# An antibody Fv against GABARAP

The site on human gamma-aminobutyric acid receptor-associated protein (GABARAP) mixes greasy and charged chemistry. Hydrophobic side chains from helices and strands lie among lysines, arginines and a few acids, so a binder has to cover nonpolar surface without stranding the charges around it.

Target sequence: MKFVYKEEHPFEKRRSEGEKIRKKYPDRVPVIVEKAPKARIGDLDKKKYLVPSDLTVGQFYFLIRKRIHLRAEDALFFFVNNVIPPTSATMGQLYQEHHEEDFFLYIAYSDESVYG

Starting Fv: VH: QVQLVESGGGVVRPGRSLRLSCAASGFTISDDSMNWVRQAPGKGLEWVAYIENDGDKKYYRDSVKGRFTISRDDSKNTLYLQMNSLRTEDTAVYYCARVEGSKDFSSIVLRGMDVWGLGTTVTVSS VL: DIVMTQSPLSLSVTPGEPASISCRSSQSVLSSDGFNYVDWYLQKPGHSPQLLIYLSNIRYSGVPDRFSGSGSGTEYTLKISRVEAEDVGVYYCMQDNEFPYTFGQGTKLEIK

Folding the sequences together gives this model.
Amino acid sequence: MKFVYKEEHPFEKRRSEGEKIRKKYPDRVPVIVEKAPKARIGDLDKKKYLVPSDLTVGQFYFLIRKRIHLRAEDALFFFVNNVIPPTSATMGQLYQEHHEEDFFLYIAYSDESVYG
Amino acid sequence: QVQLVESGGGVVRPGRSLRLSCAASGFTISDDSMNWVRQAPGKGLEWVAYIENDGDKKYYRDSVKGRFTISRDDSKNTLYLQMNSLRTEDTAVYYCARVEGSKDFSSIVLRGMDVWGLGTTVTVSS
Amino acid sequence: DIVMTQSPLSLSVTPGEPASISCRSSQSVLSSDGFNYVDWYLQKPGHSPQLLIYLSNIRYSGVPDRFSGSGSGTEYTLKISRVEAEDVGVYYCMQDNEFPYTFGQGTKLEIK
């Protein structure tokens, strides 16, 4: 998946930041959230999040819905490594399985259930 | 070991001033929001004041507004509470407390006073 | 100001039995971001308060999993699935949704 954050920030700087944040906040996980390239959905004003490890994916999903001002009927899907994560998983579980070598978890969001 | 230690408490007459300090060790407070919370003898907890991690926004309970000033000196890793025009109802143990924050991340889910000091006792009596 | 009202104010529990403490707010503490900004603290005898639960249901790091929080809007609950002797103390709920932050009156937990 393609993230603007990675294009704008060198790997060594991202890795240094991510490692420092993980050491400082061992019960939190650093997450980058961006709109999928072709998604027809509202923009997110902040892309860097530091979330509790025990927060569920479903709780984070609800937070993002509110941040992009979605109505109850509007669709929203998360993608991690091109797969929709289960809402019952914790953000800590998702991070452990899918964090990148820069120590960040990357999540794309879209109004469609297929990343594209 | 992360720790907060308050000092500057004492016994004073009404109308006098005290300055409380809260020294942090084992972490730096520069990213954190900070609170003062007090507890009168035999009573529950009462929030007093809050200062944001950048120091711009400060909030007070109404009964201390205009008399108390919260401040921070991040270079000394210390939080302060200047208490002027003290009253007998200000008698309490005063705790400082940290809310873990980050200047670089959206921290809307970073809440809760997770590190508390040991407390310093302020007694205001005639 | 948002008033936080705890019940019961005192609780006596046999070791190994569950305990439940409720906290009611005078108005909703559900933020526009979708979180319920209620914390739970324990003050053990002779000690400073310690954080147990924040965002109504997130357990702070190192807090045993026998502690759980729930609730929404104006009604919040702290549950202890099996009370242990070390759980003795005064439990406080607090809202940190809006200033001034406000605590409940406290619930004293004792062992029978």

All structures and outcomes here are computed predictions, not measurements. Numbering is sequential along each chain and follows no antibody scheme. Binder residues are labelled heavy-chain or light-chain, and unlabelled residues belong to the target. Each mutant is built on the running best, initially the starting Fv.

## CDR-H3 along the target strand

Heavy-chain S102->D replaces a serine that only grazes target Y25 and L50. Following this swap, the Fv is predicted to bind about as strongly as before. The aspartate merely brushes I21 and Y25, so it probably has little to grip. The starting Fv stays.

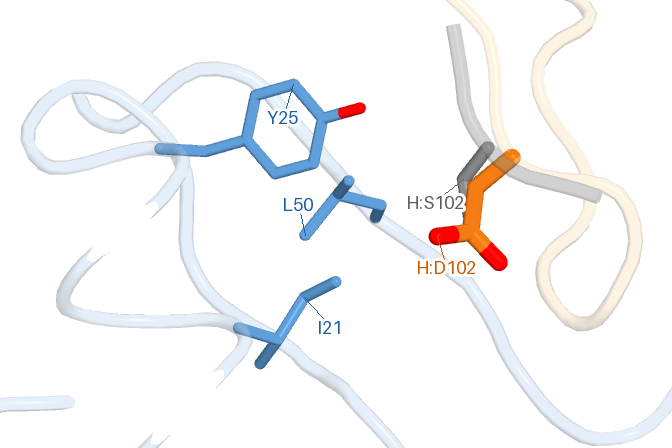
Heavy-chain S102->D beside target I21, Y25 and L50, with the old side chain gray, the new one orange and target residues blue. Only one of the repeated predictions is pictured each time, with dashes for its possible hydrogen bonds; the text counts only contacts that most of the models share.

Heavy-chain S106->E / light-chain I58->F alters CDR-H3 and CDR-L2. The serine pairs backbones with K48, rests on Y49 and hydrogen-bonds to R67, while the isoleucine lies against D54 and L55. For this pair, predicted binding is higher, and it becomes the running best. The glutamate forms a salt bridge with R67 and extends the backbone pairing to L50. The phenylalanine keeps the isoleucine's partners. Better charge and strand pairing are plausible causes, though neither swap is isolated.

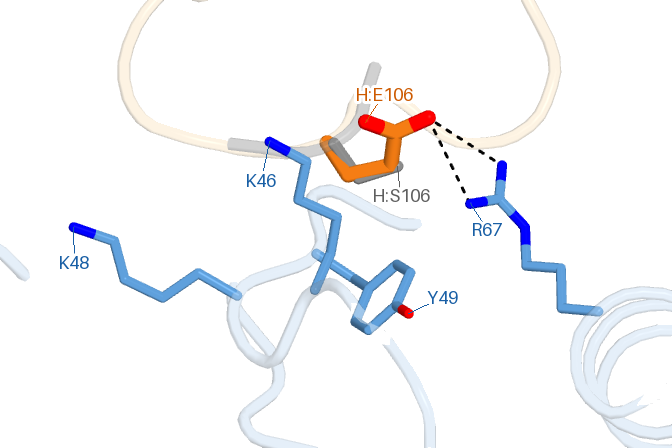
Heavy-chain S106->E with target K46, K48, Y49 and R67.

Heavy-chain F105->W / I108->F enlarges two hydrophobic residues. The original phenylalanine sits in a pocket lined by target E17, I21, P30, K48, Y49, L50 and F104. The isoleucine touches Y49 and V51, and its backbone hydrogen-bonds to R28 and L50. Modelled binding seems far lower than for the running best. The tryptophan hydrogen-bonds to E17 and reaches I32 but leaves L50, while the new phenylalanine reaches F60, L63 and R67 without the old backbone bonds. Bulk at either position may unseat the loop.

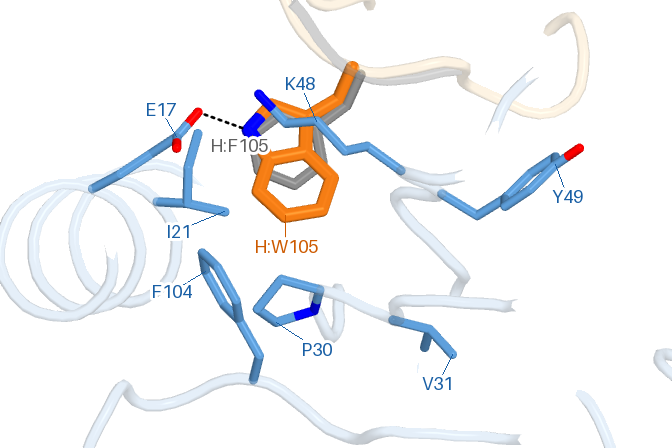
Heavy-chain F105->W among target E17, I21, P30, Y49 and F104.

Heavy-chain E106->D / R111->D shortens the glutamate that bridges to R67 and replaces an arginine that pairs with D27 beside the like-charged R28. The takeaway is that predicted binding deteriorates. Heavy-chain D106 turns to K46 and K48, giving up R67 and the strand pairing, and heavy-chain D111 scarcely reaches R28. Either aspartate may be too short in this pose.

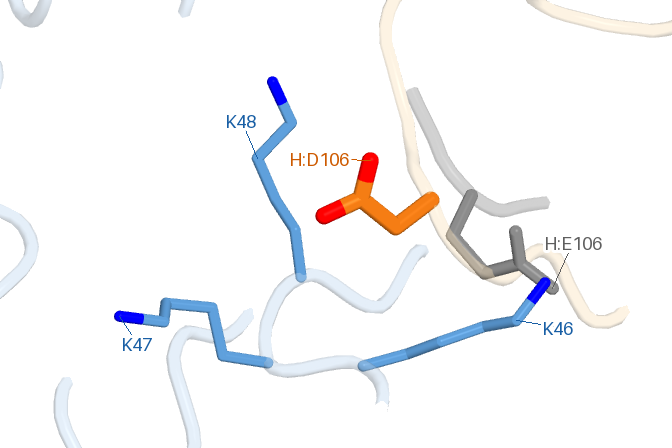
Heavy-chain E106->D near target K46, K47 and K48, with the old binder laid onto the new pose.

## CDR-L1 and the target helix

Heavy-chain I108->Y / light-chain F35->M replaces the isoleucine beside Y49 and V51 and a CDR-L1 ring that covers L55 and L63. For this mutant, binding is expected to deteriorate sharply. The tyrosine touches Y49 and hydrogen-bonds to R67 but lacks the isoleucine's backbone bonds, and the methionine keeps only L63. Either a poorly fitting tyrosine or the uncovering of L55 could be responsible.

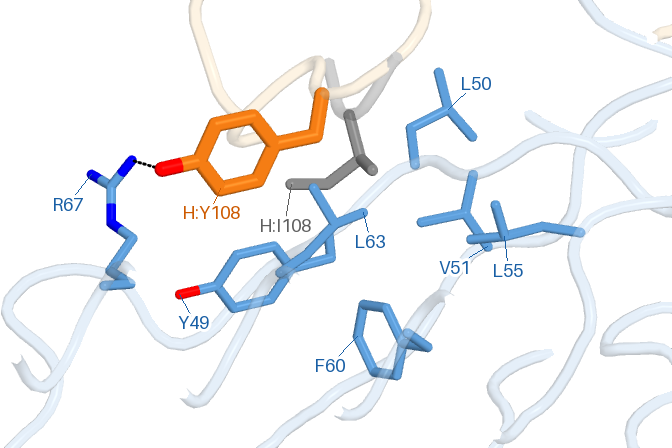
Heavy-chain I108->Y with target Y49, V51, L63 and R67.

Light-chain D33->F / F35->R exchanges an aspartate at the fringe of F62 and L63, along with the ring on L55 and L63. Here, predicted binding suffers badly. The new phenylalanine meets L63 and makes a backbone hydrogen bond with Q59, while the arginine moves to P52 and forms a salt bridge with D54. That bridge may be poor compensation for lost nonpolar contact, but either swap could carry the cost.

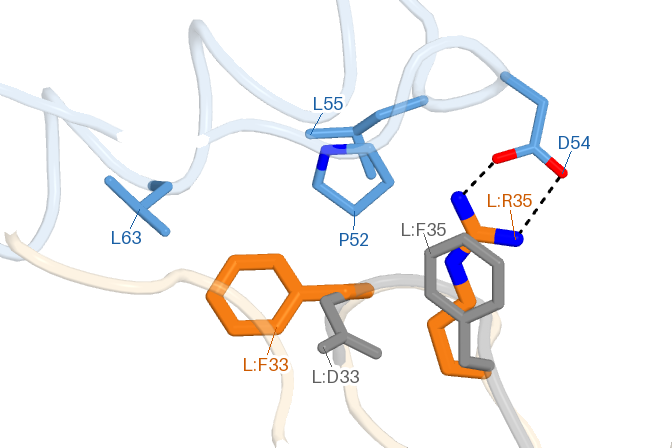
Light-chain D33->F / F35->R near target P52, D54, L55 and L63, with the old binder laid onto the new pose.

Light-chain F35->I changes only the ring that covers L55 and L63. Following this swap, the Fv is predicted to bind more weakly. The isoleucine touches Q59 instead, which suggests that hydrophobicity alone is not enough and that the ring's reach or flat shape matters.

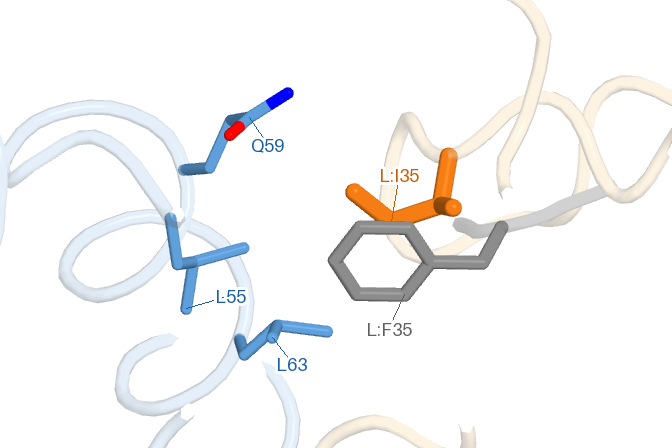
Light-chain F35->I with target L55, Q59 and L63.

## The strand edge and its flanking pockets

Heavy-chain E106->D, now alone, shortens the residue that pairs with the K48 and L50 backbone and bridges to R67. For this swap, computed binding is probably lower. The aspartate keeps the K48 pairing but trades L50 and R67 for K46. Since the charge is unchanged, length is the likely issue.

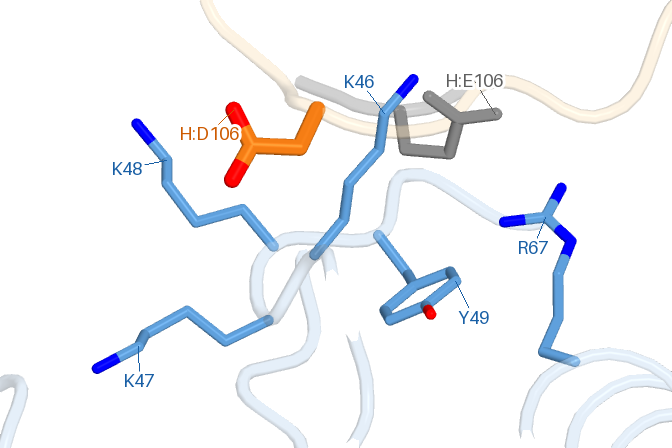
Heavy-chain E106->D with target K46, K48, Y49 and R67.

Heavy-chain F105->A removes the ring from the pocket around target I21, P30 and F104. Modelled binding seems far lower than for the running best. Alanine retains only K48, Y49 and L50, and the pose shifts. The ring apparently anchors the loop by filling space that a methyl group leaves empty.

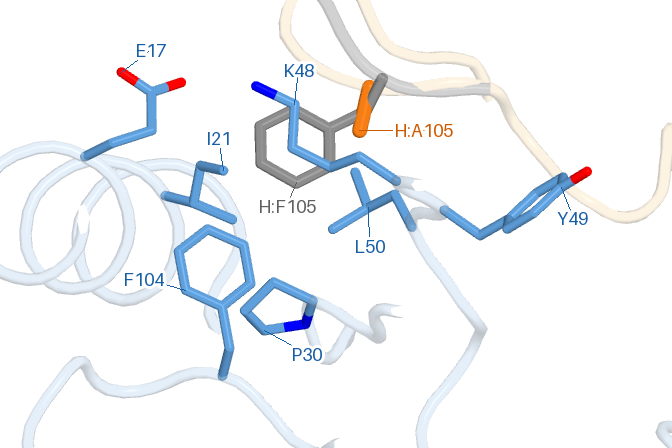
Heavy-chain F105->A among target I21, P30, L50 and F104.

Heavy-chain I108->L moves the branch point of the residue that touches Y49 and V51 and makes backbone bonds with R28 and L50. The takeaway is that predicted binding improves slightly, making this the running best. Leucine gives up those bonds and V51 but nestles among Y49, F60, L63 and R67. Its shape may suit this second pocket just enough to outweigh the losses.

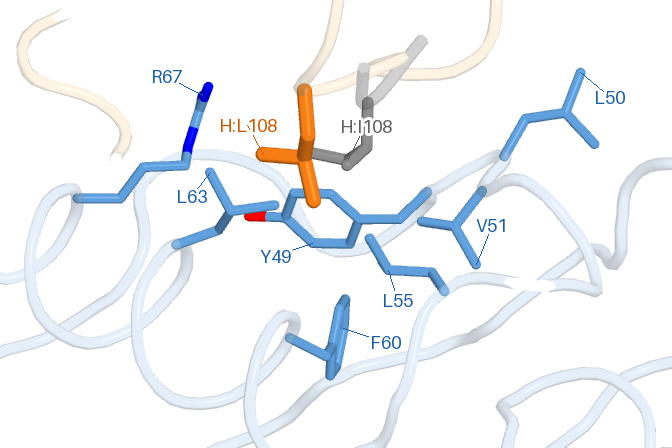
Heavy-chain I108->L among target Y49, V51, F60, L63 and R67.

Heavy-chain R111->Y / light-chain F35->T replaces the arginine beside D27 and R28 and the ring that now spans L55, Q59 and L63. For this mutant, binding is expected to deteriorate. The tyrosine leans on R28 without the D27 salt bridge, and the threonine hardly reaches L63. Lost ring contact would agree with the other swaps at light-chain F35, although the tyrosine may contribute.

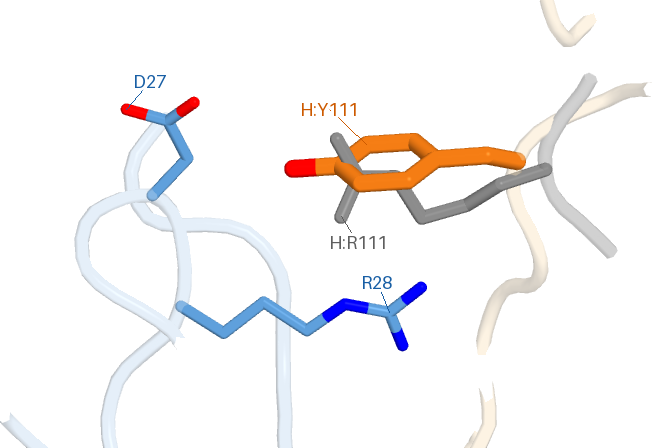
Heavy-chain R111->Y beside target D27 and R28.

Heavy-chain F105->E substitutes an acid for the ring that contacts I21, P30, L50 and their neighbours. With this swap, predicted binding suffers greatly. No reliable pose emerges, so the new contacts are unknown. Burying a carboxylate in a largely nonpolar pocket near E17 is presumably costly.

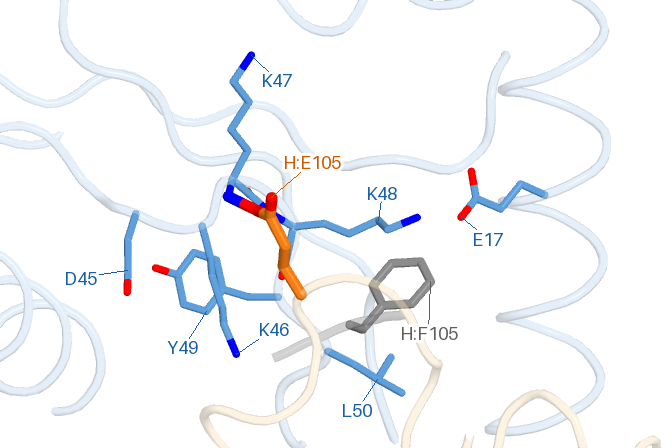
Heavy-chain F105->E with target E17, K46, K48, Y49 and L50.

## The pocket rims and their charges

Heavy-chain D31->Y / D104->Q removes two acids: one in CDR-H1 that forms a salt bridge with K24, and one in CDR-H3 near the like-charged E17. Following these swaps, the Fv is predicted to bind much more weakly. Its placement is too uncertain for contacts to explain why. Losing the K24 bridge is a candidate, but neither swap is tested alone.

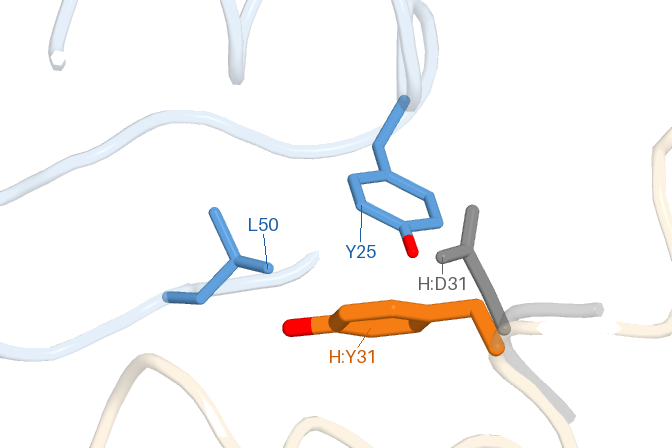
Heavy-chain D31->Y near target Y25 and L50, with the old binder laid onto the new pose.

Heavy-chain S102->F / F105->Y enlarges the serine that skims Y25 and L50 and adds a hydroxyl to the ring beside I21 and P30. For this pair, predicted binding is roughly steady, and the running best stays. The new phenylalanine lies against Y25, R28 and L50. The tyrosine hydrogen-bonds to E17 and keeps the pocket contacts except P30. The pocket seems to tolerate tyrosine, though opposing effects could be cancelling.

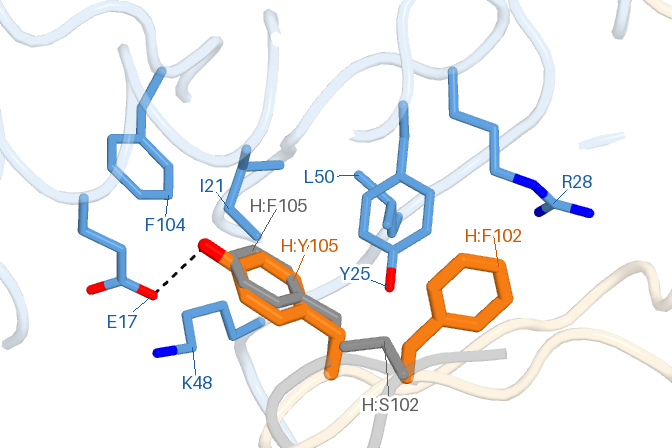
Heavy-chain S102->F / F105->Y with target E17, I21, Y25, R28 and L50.

Light-chain D33->F by itself replaces an aspartate in only glancing contact with F62, L63 and K66. Modelled binding seems far lower than for the running best. No dependable pose is found, and the sparse original contacts do not explain so large a loss. The aspartate might support the loop's shape or complement nearby positive charge.

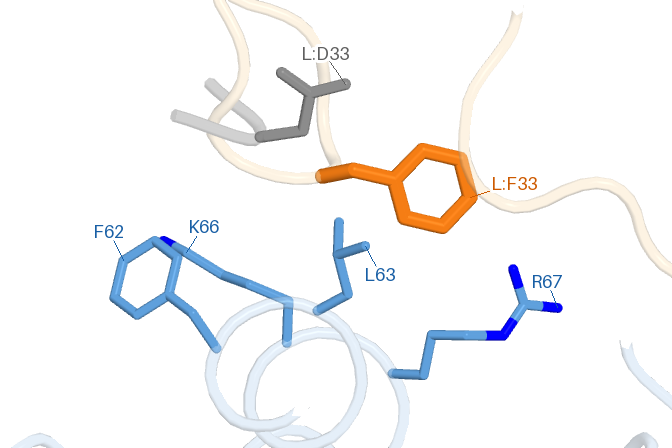
Light-chain D33->F with target F62, L63, K66 and R67.

Heavy-chain D104->E lengthens the acid near target E17. The takeaway is that predicted binding holds about steady, and the swap is not kept. The glutamate remains close to E17, so the electrostatics probably change little.

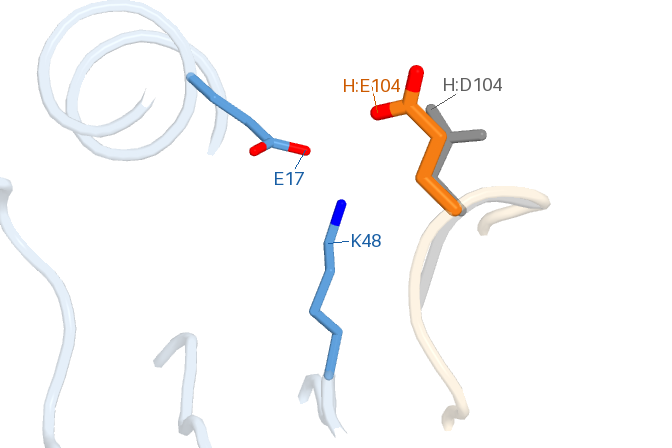
Heavy-chain D104->E beside target E17 and K48.

Heavy-chain E106->D / R111->D returns, now alongside heavy-chain L108, again replacing the salt-bridge partners of R67 and D27. For this mutant, binding is expected to deteriorate sharply. Heavy-chain D106 still bridges to R67 and heavy-chain D111 bridges to R28, but the former loses its backbone pairing with L50. That loss recurs whenever this glutamate is shortened, suggesting that salt bridges cannot make up for disturbed strand pairing.

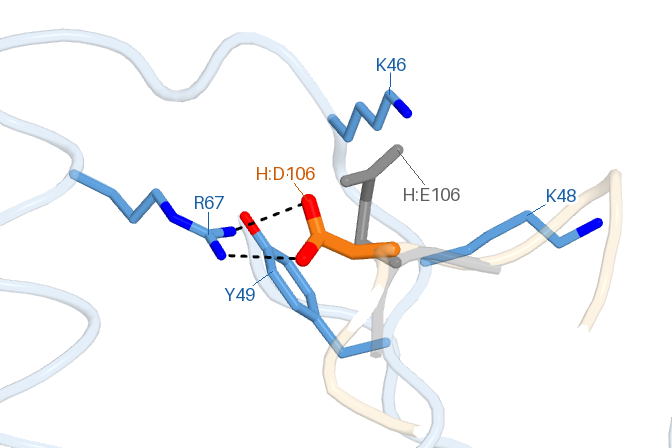
Heavy-chain E106->D beside target K46, K48, Y49 and R67.

Heavy-chain D56->S / R111->E changes a CDR-H2 aspartate with no lasting target contact and the arginine that pairs with D27 next to R28. Here, predicted binding improves, and the mutant becomes the running best. The glutamate forms a salt bridge with R28, light-chain S61 gains a hydrogen bond to D27, and the new serine stays out of steady contact. Turning repulsion from R28 into attraction is the likeliest reason, though an indirect effect of the serine cannot be excluded. The earlier acid at this position, aspartate, always came with heavy-chain E106->D, which may have masked any benefit.

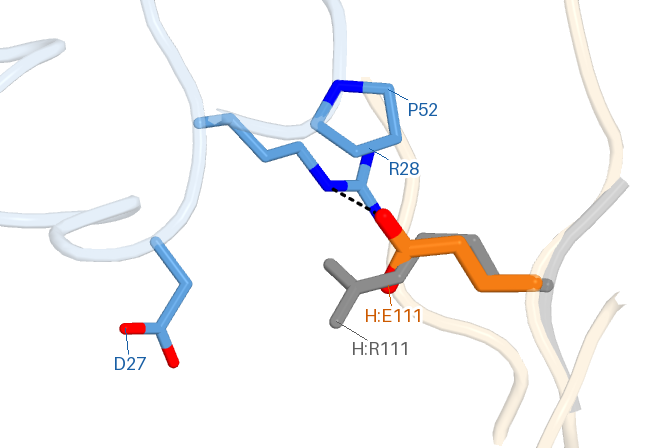
Heavy-chain R111->E with target D27, R28 and P52.

## The whole interface

The overall best carries heavy-chain D56->S / S106->E / I108->L / R111->E and light-chain I58->F. It is predicted to bind far more strongly than the starting Fv.

Final Fv: VH: QVQLVESGGGVVRPGRSLRLSCAASGFTISDDSMNWVRQAPGKGLEWVAYIENDGSKKYYRDSVKGRFTISRDDSKNTLYLQMNSLRTEDTAVYYCARVEGSKDFESLVLEGMDVWGLGTTVTVSS VL: DIVMTQSPLSLSVTPGEPASISCRSSQSVLSSDGFNYVDWYLQKPGHSPQLLIYLSNFRYSGVPDRFSGSGSGTEYTLKISRVEAEDVGVYYCMQDNEFPYTFGQGTKLEIK

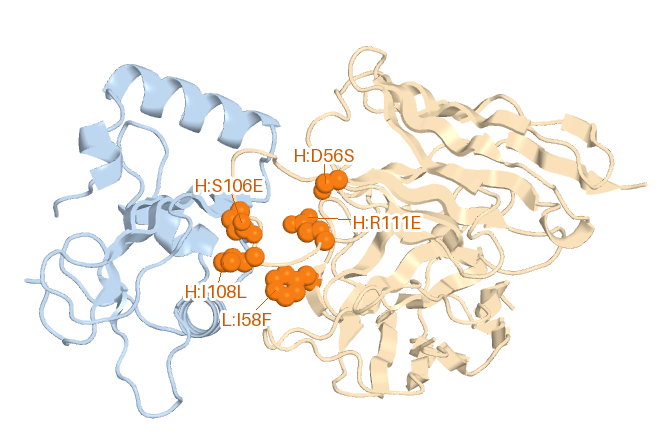
The final complex, with the target pale blue, the binder pale orange and side chains that differ from the start as orange spheres.

The predictions favor a CDR-H3 that pairs with the target backbone at K48 and L50 while filling the pockets on either side. That calls for phenylalanine, or perhaps tyrosine, at heavy-chain 105, glutamate at heavy-chain 106 to reach R67, and, by a slight margin, leucine at heavy-chain 108. Phenylalanine is also preferred at light-chain 35, over L55 and L63, and aspartate is worth keeping at light-chain 33. With support only from paired swaps, the predictions also favor glutamate at heavy-chain 111 facing R28, aspartate at heavy-chain 31 facing K24, and phenylalanine at light-chain 58.

They argue against a small or acidic residue at heavy-chain 105, removing the ring at light-chain 35, phenylalanine at light-chain 33, and probably a shorter acid at heavy-chain 106. Tryptophan at heavy-chain 105 and aromatics at heavy-chain 108 are also suspect, although each appears only alongside another swap.